How can a small protein hold a surface where greasy side chains lie among charges and bare backbone? This site on a 5'-deoxynucleotidase from Bacillota mixes all three across its helices and loops, and any polar group that a binder covers gives up its hydrogen bonds to water. Every structure here is predicted, and each effect on binding is judged by scoring the modelled interface, not by measurement.

The target sequence is: MSNSFFAFAFRMKYINRWGLMKNSRYENLTEHSAQTAMIAHCLAVIGNKIYGKSYDPDRIALFALYHDVSELVTGDLPTPVKYYNDDILKSYREIEERAKEQILKKLPDELYDEYFDIINENCSDDEHKIIKAADKLCALIKCIEEVKNGNSEFTKAHESSFHSVENTDLDEVKYFIDNMLPAFYLTLDEL

The starting minibinder, 63 residues long, is: DNFSFVFVFDDDDDNTEFRVAKMRLAFRLYEAAENGDDEDVREDLADELVEGIKKFKEYLDAL

The predicted pose of the binder on its target:
């Protein structure tokens, strides 16, 4: 055992997202994870400050930061394929669980318990919803950026990502869409 | 037919083979669904994908 957890996790920067699409600039998994953590933190803060909820935003950000780490082992499946039937979904979730176990074993024994819940995504349903919403917002923002750069490859992805975000039943997401999302359509000089 | 992924640097060629085979089958299933191919074709591809995932789990369990 080489205590290789972070050496392995830092390899997320070599995994490109949206790999079947013509990208103007490839987004790697580390960038995605960092941005998901930033947005998940913000959604939790909005929930508390505006809507009277009781999230722990720092905890949610930490779970979001590591939420895709198992993809180092399993890769990802396109969403329509992952949910094509129950057998695919169940089988895929089983290898994710096994991958998380292997990744945790790369930690020194004395640190293992501190990462167990984070890597296994052992958080509440409400915390999962915030992290998932942040993930969807990140996908939408990627599509906005590509369409802004004139890349029509992302036109339909932009539409479906926007519908996915709109269908999220969270006041925090609506607040983000109304107050923060418009700025992603601006140029640097306009910020 | 052979689809290359941008790889995580690791020391395990079997992870490479799984990710390539999984993505190849996933795209064939995605295309079959988009093209309205016969349900038997789609179900055969889905079953093959499940089998590949289960074989990878056996590999992970042996590590």
């Amino acid at each position: 055992m080489s205590n290789s957890f972070f050496a392995f996790a830092f390899r997320m920067k070599y995994i490109n997202r949206w790999g079947l699409m013509k990208n103007s600039r490839y987004e790697n998994l580390t960038e995605h994870s960092a941005q998901t953590a930033m947005i998940a933190h913000c959604l939790a803060v909005i929930g508390n400050k505006i809507y009277g909820k009781s999230y722990d935003p720092d905890r949610i950000a930490l779970f979001a930061l590591y939420h895709d780490v198992s993809e180092l082992v399993t890769g990802d499946l396109p969403t329509p394929v992952k949910y094509y039937n129950d057998d695919i979904l169940k089988s895929y979730r089983e290898i994710e669980e096994r991958a998380k176990e292997q990744i945790l074993k790369k930690l020194p024994d004395e640190l293992y318990d501190e990462y167990f819940d984070i890597i296994n995504e052992n958080c509440s349903d409400d915390e999962h919803k915030i992290i998932k919403a942040a993930d969807k917002l990140c996908a939408l923002i990627k599509c906005i950026e590509e369409v802004k750069n004139g890349n029509s490859e992302f036109t339909k992805a932009h539409e479906s990502s926007f519908h996915s975000v709109e269908n999220t039943d969270l006041d925090e997401v609506k607040y983000f869409i109304d107050n923060m999302l418009p700025a992603f359509y601006l140029t640097l000089d306009e910020l | 037919d052979n689809f290359s992924f941008v790889f995580v640097f690791d020391d395990d060629d079997d992870n490479t083979e799984f990710r390539v085979a999984k993505m190849r089958l996933a795209f064939r299933l995605y295309e079959a669904a988009e093209n309205g191919d016969d349900e038997d074709v789609r179900e055969d591809l889905a079953d093959e994908l499940v089998e590949g995932i289960k074989k990878f789990k056996e590999y992970l369990d042996a590590l």

The binder's first helix lies along target residues 72 to 84. Its second runs from target Y84 past I88 and I95 to R98, while its N-terminal loop reaches target L20. Each design is compared with the baseline, the best sequence so far, and all substitutions are in the binder.

L60D is computed to be strongly unfavorable. In the second helix, L60 rests against target V73 and R98, and its backbone hydrogen-bonds to target Q102. With aspartate, no reliable binding arrangement emerges. Although an acid might seem a good partner for arginine, a short, charged side chain probably cannot replace leucine's nonpolar packing.

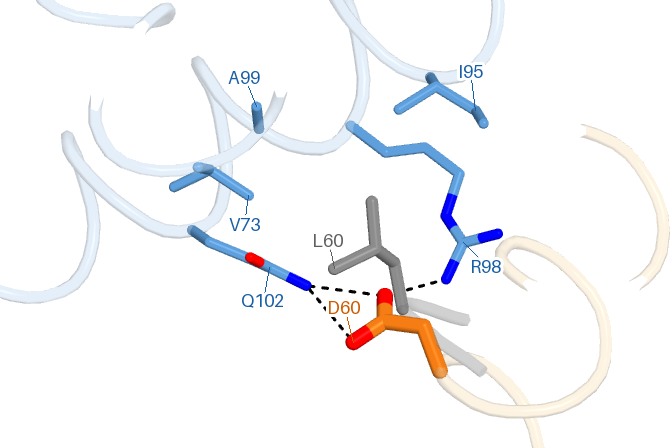
L60D is shown near target V73, R98 and Q102, with the old side chain gray, the new one orange and target residues blue. Here and below, any dashes link polar atoms that lie close in one sampled model; the text goes by what most predictions agree on, which may be fewer bonds.

F3E+F9Y+K22D+I53M is predicted to bind about as well as the baseline and is not kept. Position 3 loses target L20, position 22 loses target D76 and L77, and the binder shifts. Meanwhile, M53 adds target I88 to the contacts isoleucine makes, and Y9 grazes target R11. Gains and losses may be cancelling.

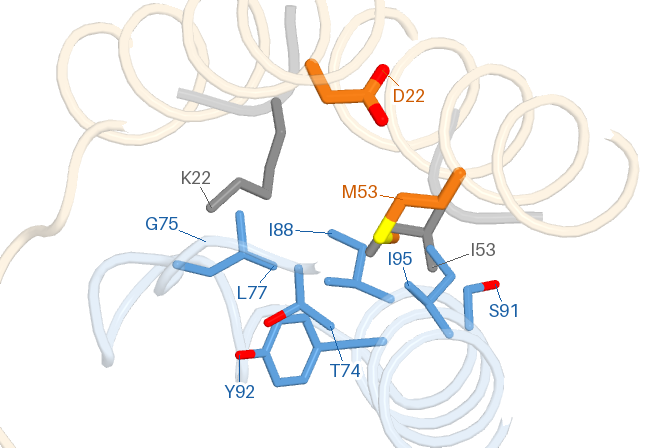
I53M and K22D are shown with target L77, I88, Y92 and I95.

L49N has a large negative predicted effect. L49, in the second helix, lies against target I88, and the asparagine variant cannot be placed with confidence. The two side chains are similar in size, so the likely problem is polarity: an amide finds no hydrogen-bond partner on an isoleucine side chain.

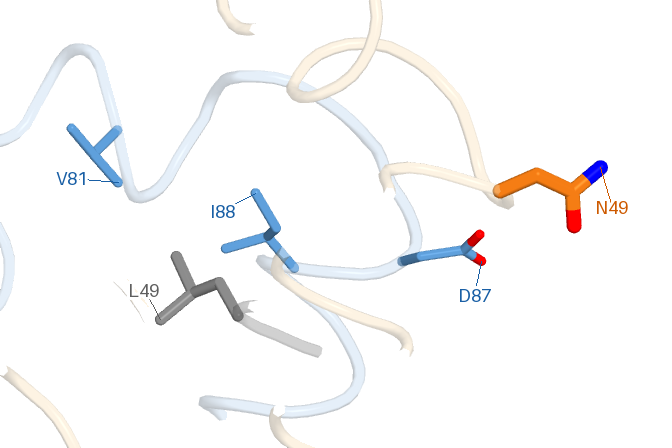
L49N is overlaid on the earlier pose beside target V81, D87 and I88.

F18I+L29F+L49N+F56L is far inferior by the score. In the baseline, F18 covers target T74 and I95, L29 meets target Y84, and F56 meets target V73 and I95. The variant has no dependable pose. Since L49N does this on its own, little can be learned about its companions.

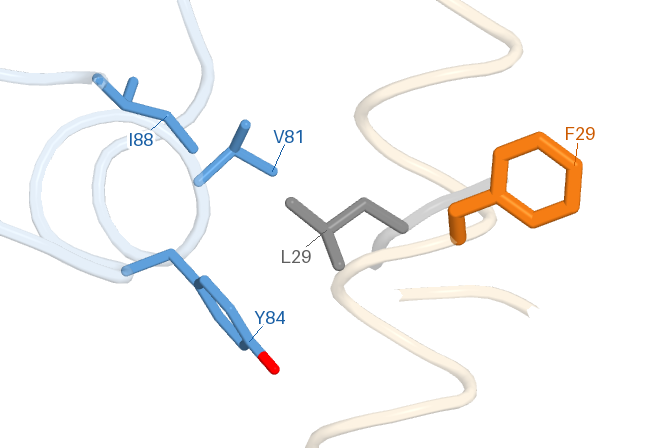
L29F is overlaid on the earlier pose near target V81, Y84 and I88.

V6K+F56S+K57R+L60W is predicted to bind much worse. V6 has no stable partner, but the other three original residues together cover target V73, E94, I95 and R98. No convincing complex remains. Serine may leave a hollow and tryptophan may crowd its neighbors, though their effects cannot be separated.

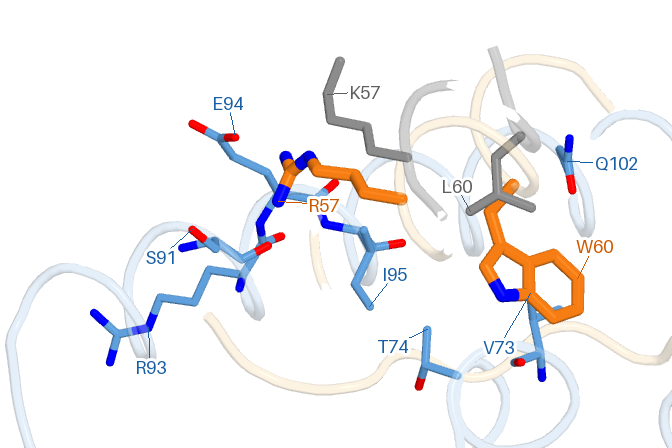
L60W and K57R are overlaid on the earlier pose near target V73, E94 and I95.

V8R+F9V+D11E+E39Q is computed to be favorable and becomes the baseline. In the binder's loop, position 8 trades a glancing contact with target L72 for one with target R11. Positions 9 and 11, and position 39 in the second helix, have no consistent partner before or after. The contacts do not explain this gain.

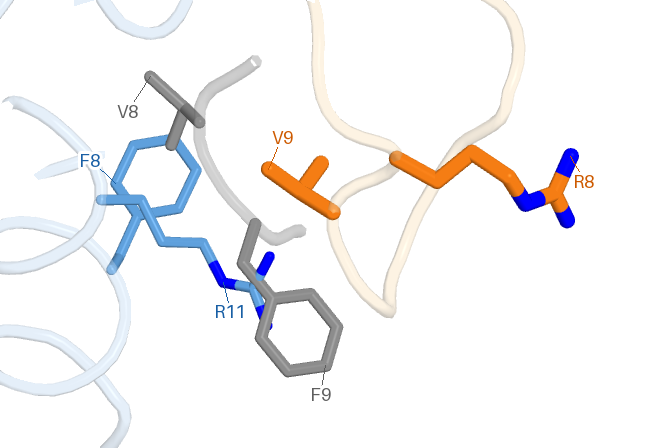
V8R and F9V appear near target F8 and R11, with the old binder overlaid on the new pose.

S4Y+A46N+L60Q+L63Y is expected to be a much weaker binder. Beforehand, A46 sits against target Y84, L60 against target V73 and R98, and the loop residues S4 and L63 make little or no contact. Afterward, the binder's placement is uncertain. Putting amides at two nonpolar contacts is a plausible cause, consistent with L60D.

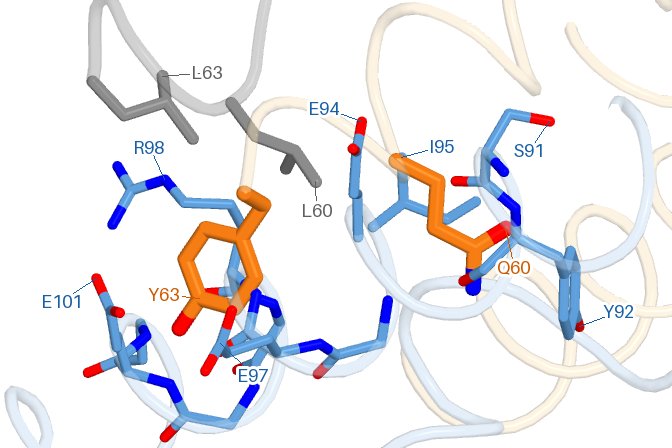
L60Q and L63Y are overlaid on the earlier pose along target I95, R98 and Q102.

F5W is inferior by the score. The loop residue F5 only brushes target N16, and tryptophan makes no lasting contact at all. The larger ring may be harder to accommodate in this baseline, but so faint a contact is a thin explanation.

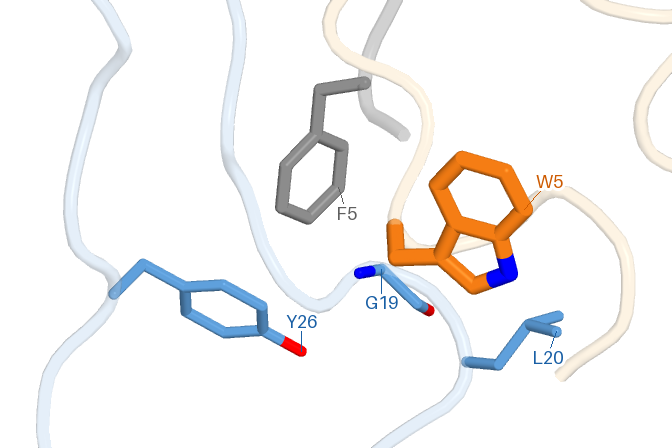
F5W appears near target G19, L20 and Y26, with the old binder overlaid on the new pose.

For A33I+R42K+I53M+F56Y, the predicted effect is positive, and all four substitutions are carried forward. Where A33 in the first helix has no steady contact, isoleucine reaches target P80, V81 and Y84. K42 leans on target Y84 in place of arginine's hydrogen bond, and M53 again adds target I88. Position 56 goes from resting on target V73 to hydrogen-bonding with its backbone while covering target T74 and I95.

Elsewhere, binder N15 gains a hydrogen bond to the target V73 backbone, and binder F18 and A26 lose packing. Filling nonpolar space and satisfying backbone both plausibly help, but no single substitution can be credited.

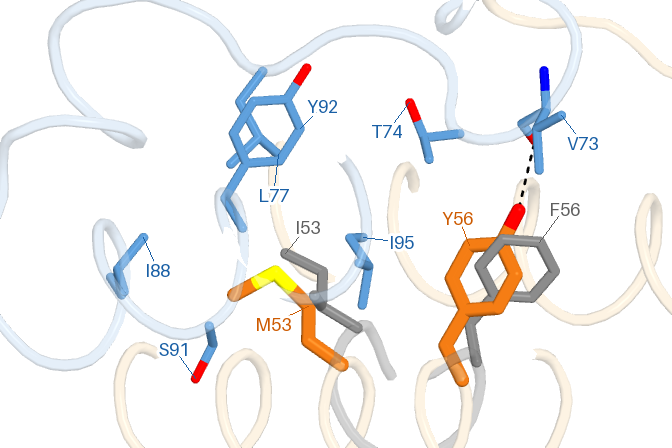
I53M and F56Y are shown with target V73, T74, I88 and I95.

S4E+E11G+R19Q+K42H is computed to be highly unfavorable. E11, which in this baseline forms a salt bridge with target R11, loses it as glycine, and position 4 gives up light contacts with target R17 and D76. Q19 bonds to the target V73 backbone instead of lying along target T74 and G75. H42 still engages target Y84, but packing on target V81 thins. The scattered losses apparently outweigh the new hydrogen bonds.

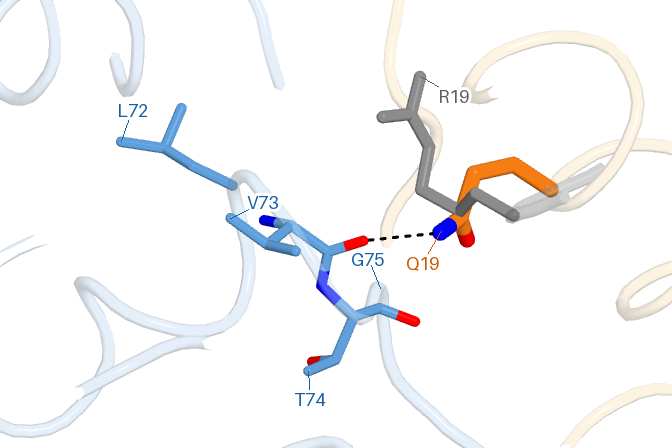
R19Q is shown beside target L72, V73, T74 and G75.

R8N+M23I+I33F+K42R is predicted to bind far worse. F33 keeps target P80 and Y84 but misses V81, while positions 8 and 23 lose marginal contacts. R42 regains its hydrogen bond to target Y84, yet binder N15 and R19 release target residues 73 to 75. One possibility is that the bulkier ring unseats the first helix, although that substitution is not isolated.

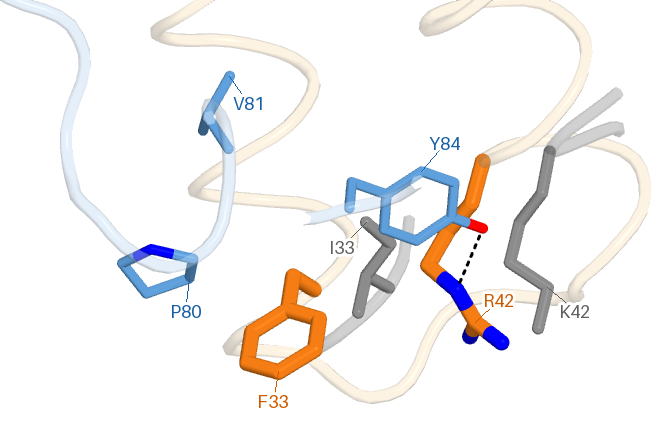
I33F and K42R are shown with target P80, V81 and Y84.

D61Q is superior by the score and joins the baseline. Near the end of the second helix, a salt bridge to target R98 gives way to glutamine packing against the same arginine. Binder K57 gains a salt bridge with target E94, and the L60 backbone gains a hydrogen bond to target Q102. Giving up one ion pair may let the helix settle better overall.

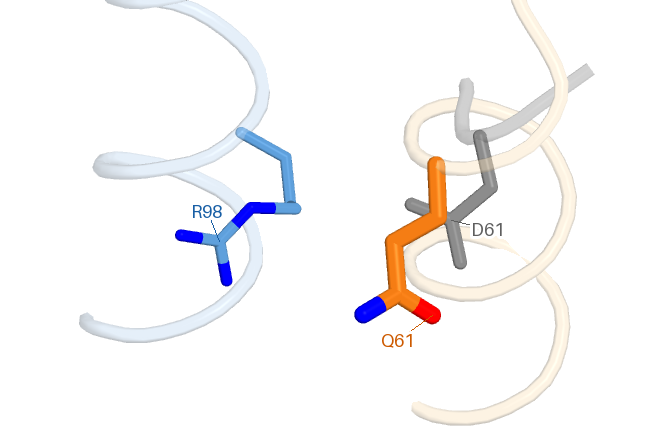
D61Q is shown next to target R98.

E43D is computed to be neutral, so glutamate stays. In the second helix, E43 both hydrogen-bonds to target Y84 and lies against it. The shorter aspartate retains only the bond, while binder F7 picks up target I15. Glutamate's extra reach seems to matter little.

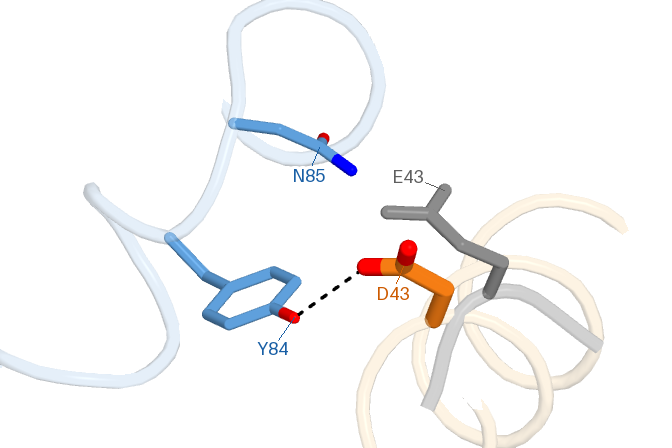
E43D is shown with target Y84 and N85.

The predicted effect of K57F is sharply negative. Phenylalanine spreads over target E94, I95 and R98 but cannot make lysine's salt bridge to E94. In the first helix, N15, R19 and K22 also lose contacts with target V73, T74 and D76. More local packing appears not to repay the lost charge pair and the wider disturbance.

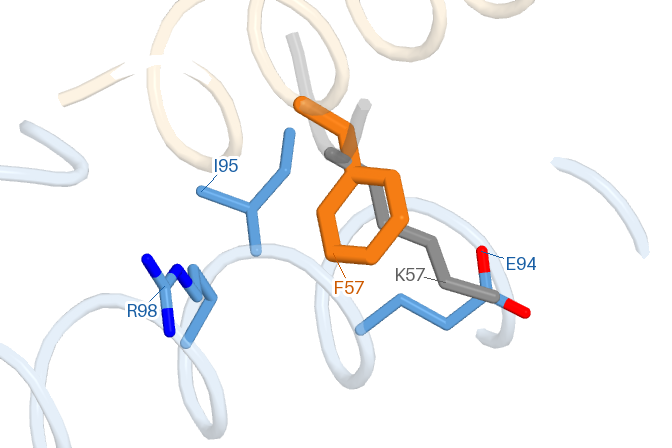
K57F is shown against target E94, I95 and R98.

F5W, made on the current baseline, leaves predicted binding essentially unchanged and is not adopted. Phenylalanine skims target N16 and G19, whereas tryptophan skims target I15 and N16. Neither ring is firmly seated, and the earlier penalty seems to depend on the surrounding sequence.

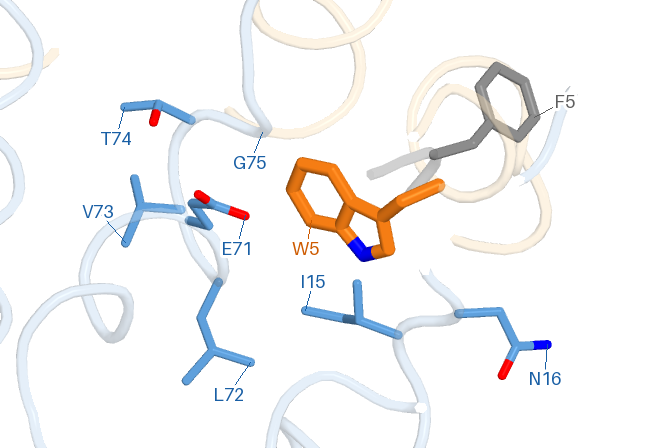
F5W is shown near target I15, N16 and residues 71 to 75.

Y30F is level with the baseline by the score, and tyrosine remains. From the first helix, either ring contacts target L20, P78, P80 and V81. This suggests that the nonpolar patch is served by the ring and has little use for the hydroxyl.

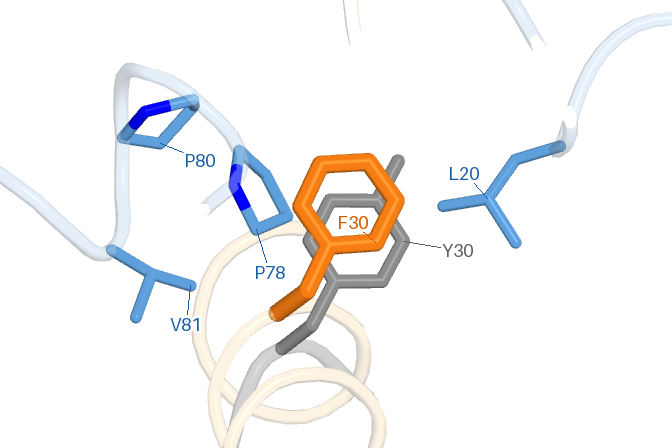
Y30F is shown among target L20, P78, P80 and V81.

D1G+N2R+D10A+E43D is expected to be a far weaker binder. At the N-terminus, position 2 loses its packing on target W18, and position 1 loses fleeting contacts with target W18, T79 and S160. Position 10 has no stable partner either way, and D43 keeps the hydrogen bond to target Y84. Because E43D alone is neutral, suspicion falls on the loop substitutions, perhaps through lost packing or their shift toward positive charge.

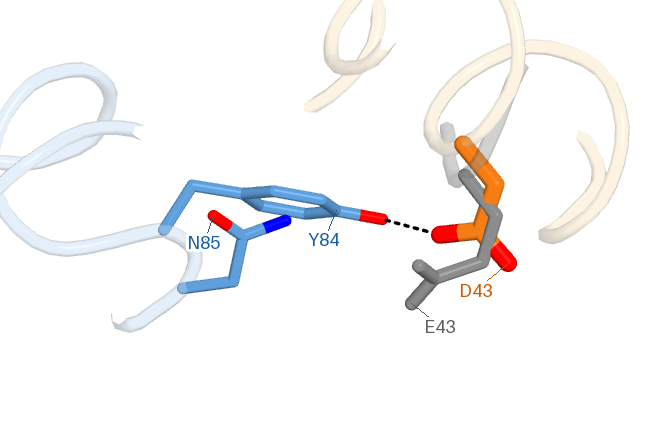
E43D is shown beside target Y84 and N85.

The best design overall carries V8R+F9V+D11E+A33I+E39Q+R42K+I53M+F56Y+D61Q. It is predicted to bind much better than the start, with a confidently modelled interface.

Its sequence is: DNFSFVFRVDEDDDNTEFRVAKMRLAFRLYEAIENGDDQDVKEDLADELVEGMKKYKEYLQAL

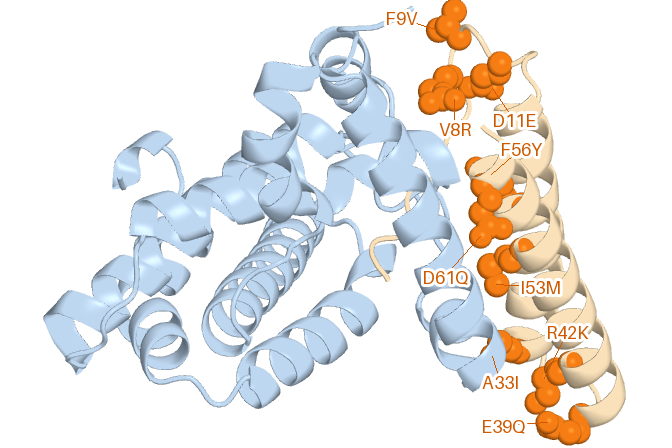
The whole final complex shows the target in pale blue and the binder in pale orange, with side chains that differ from the start as orange spheres.

Against this target, the predictions favor nonpolar packing from both binder helices. In the first, an aromatic ring at 30 and isoleucine at 33 cover the patch around target P80 and V81. In the second, leucines at 49 and 60 flank methionine at 53 along the target surface from I88 to R98. Binder positions 29, 33, 42, 43 and 46 surround target Y84, with either acid serving at 43.

Polar groups are favored where they have a partner: tyrosine at 56 for the target V73 backbone, lysine at 57 for target E94, and glutamine rather than aspartate at 61 beside target R98. Single substitutions support the choices at 49, 57, 60 and 61, whereas I33, M53 and Y56 are supported only as part of a group.

The predictions argue against polar replacements for the two leucines, an aromatic ring in place of K57, and combinations that pull the binder's loop off target R11 or W18, or its first helix off target residues 73 to 76. An added contact or salt bridge is best judged by what happens to the rest of the modelled interface.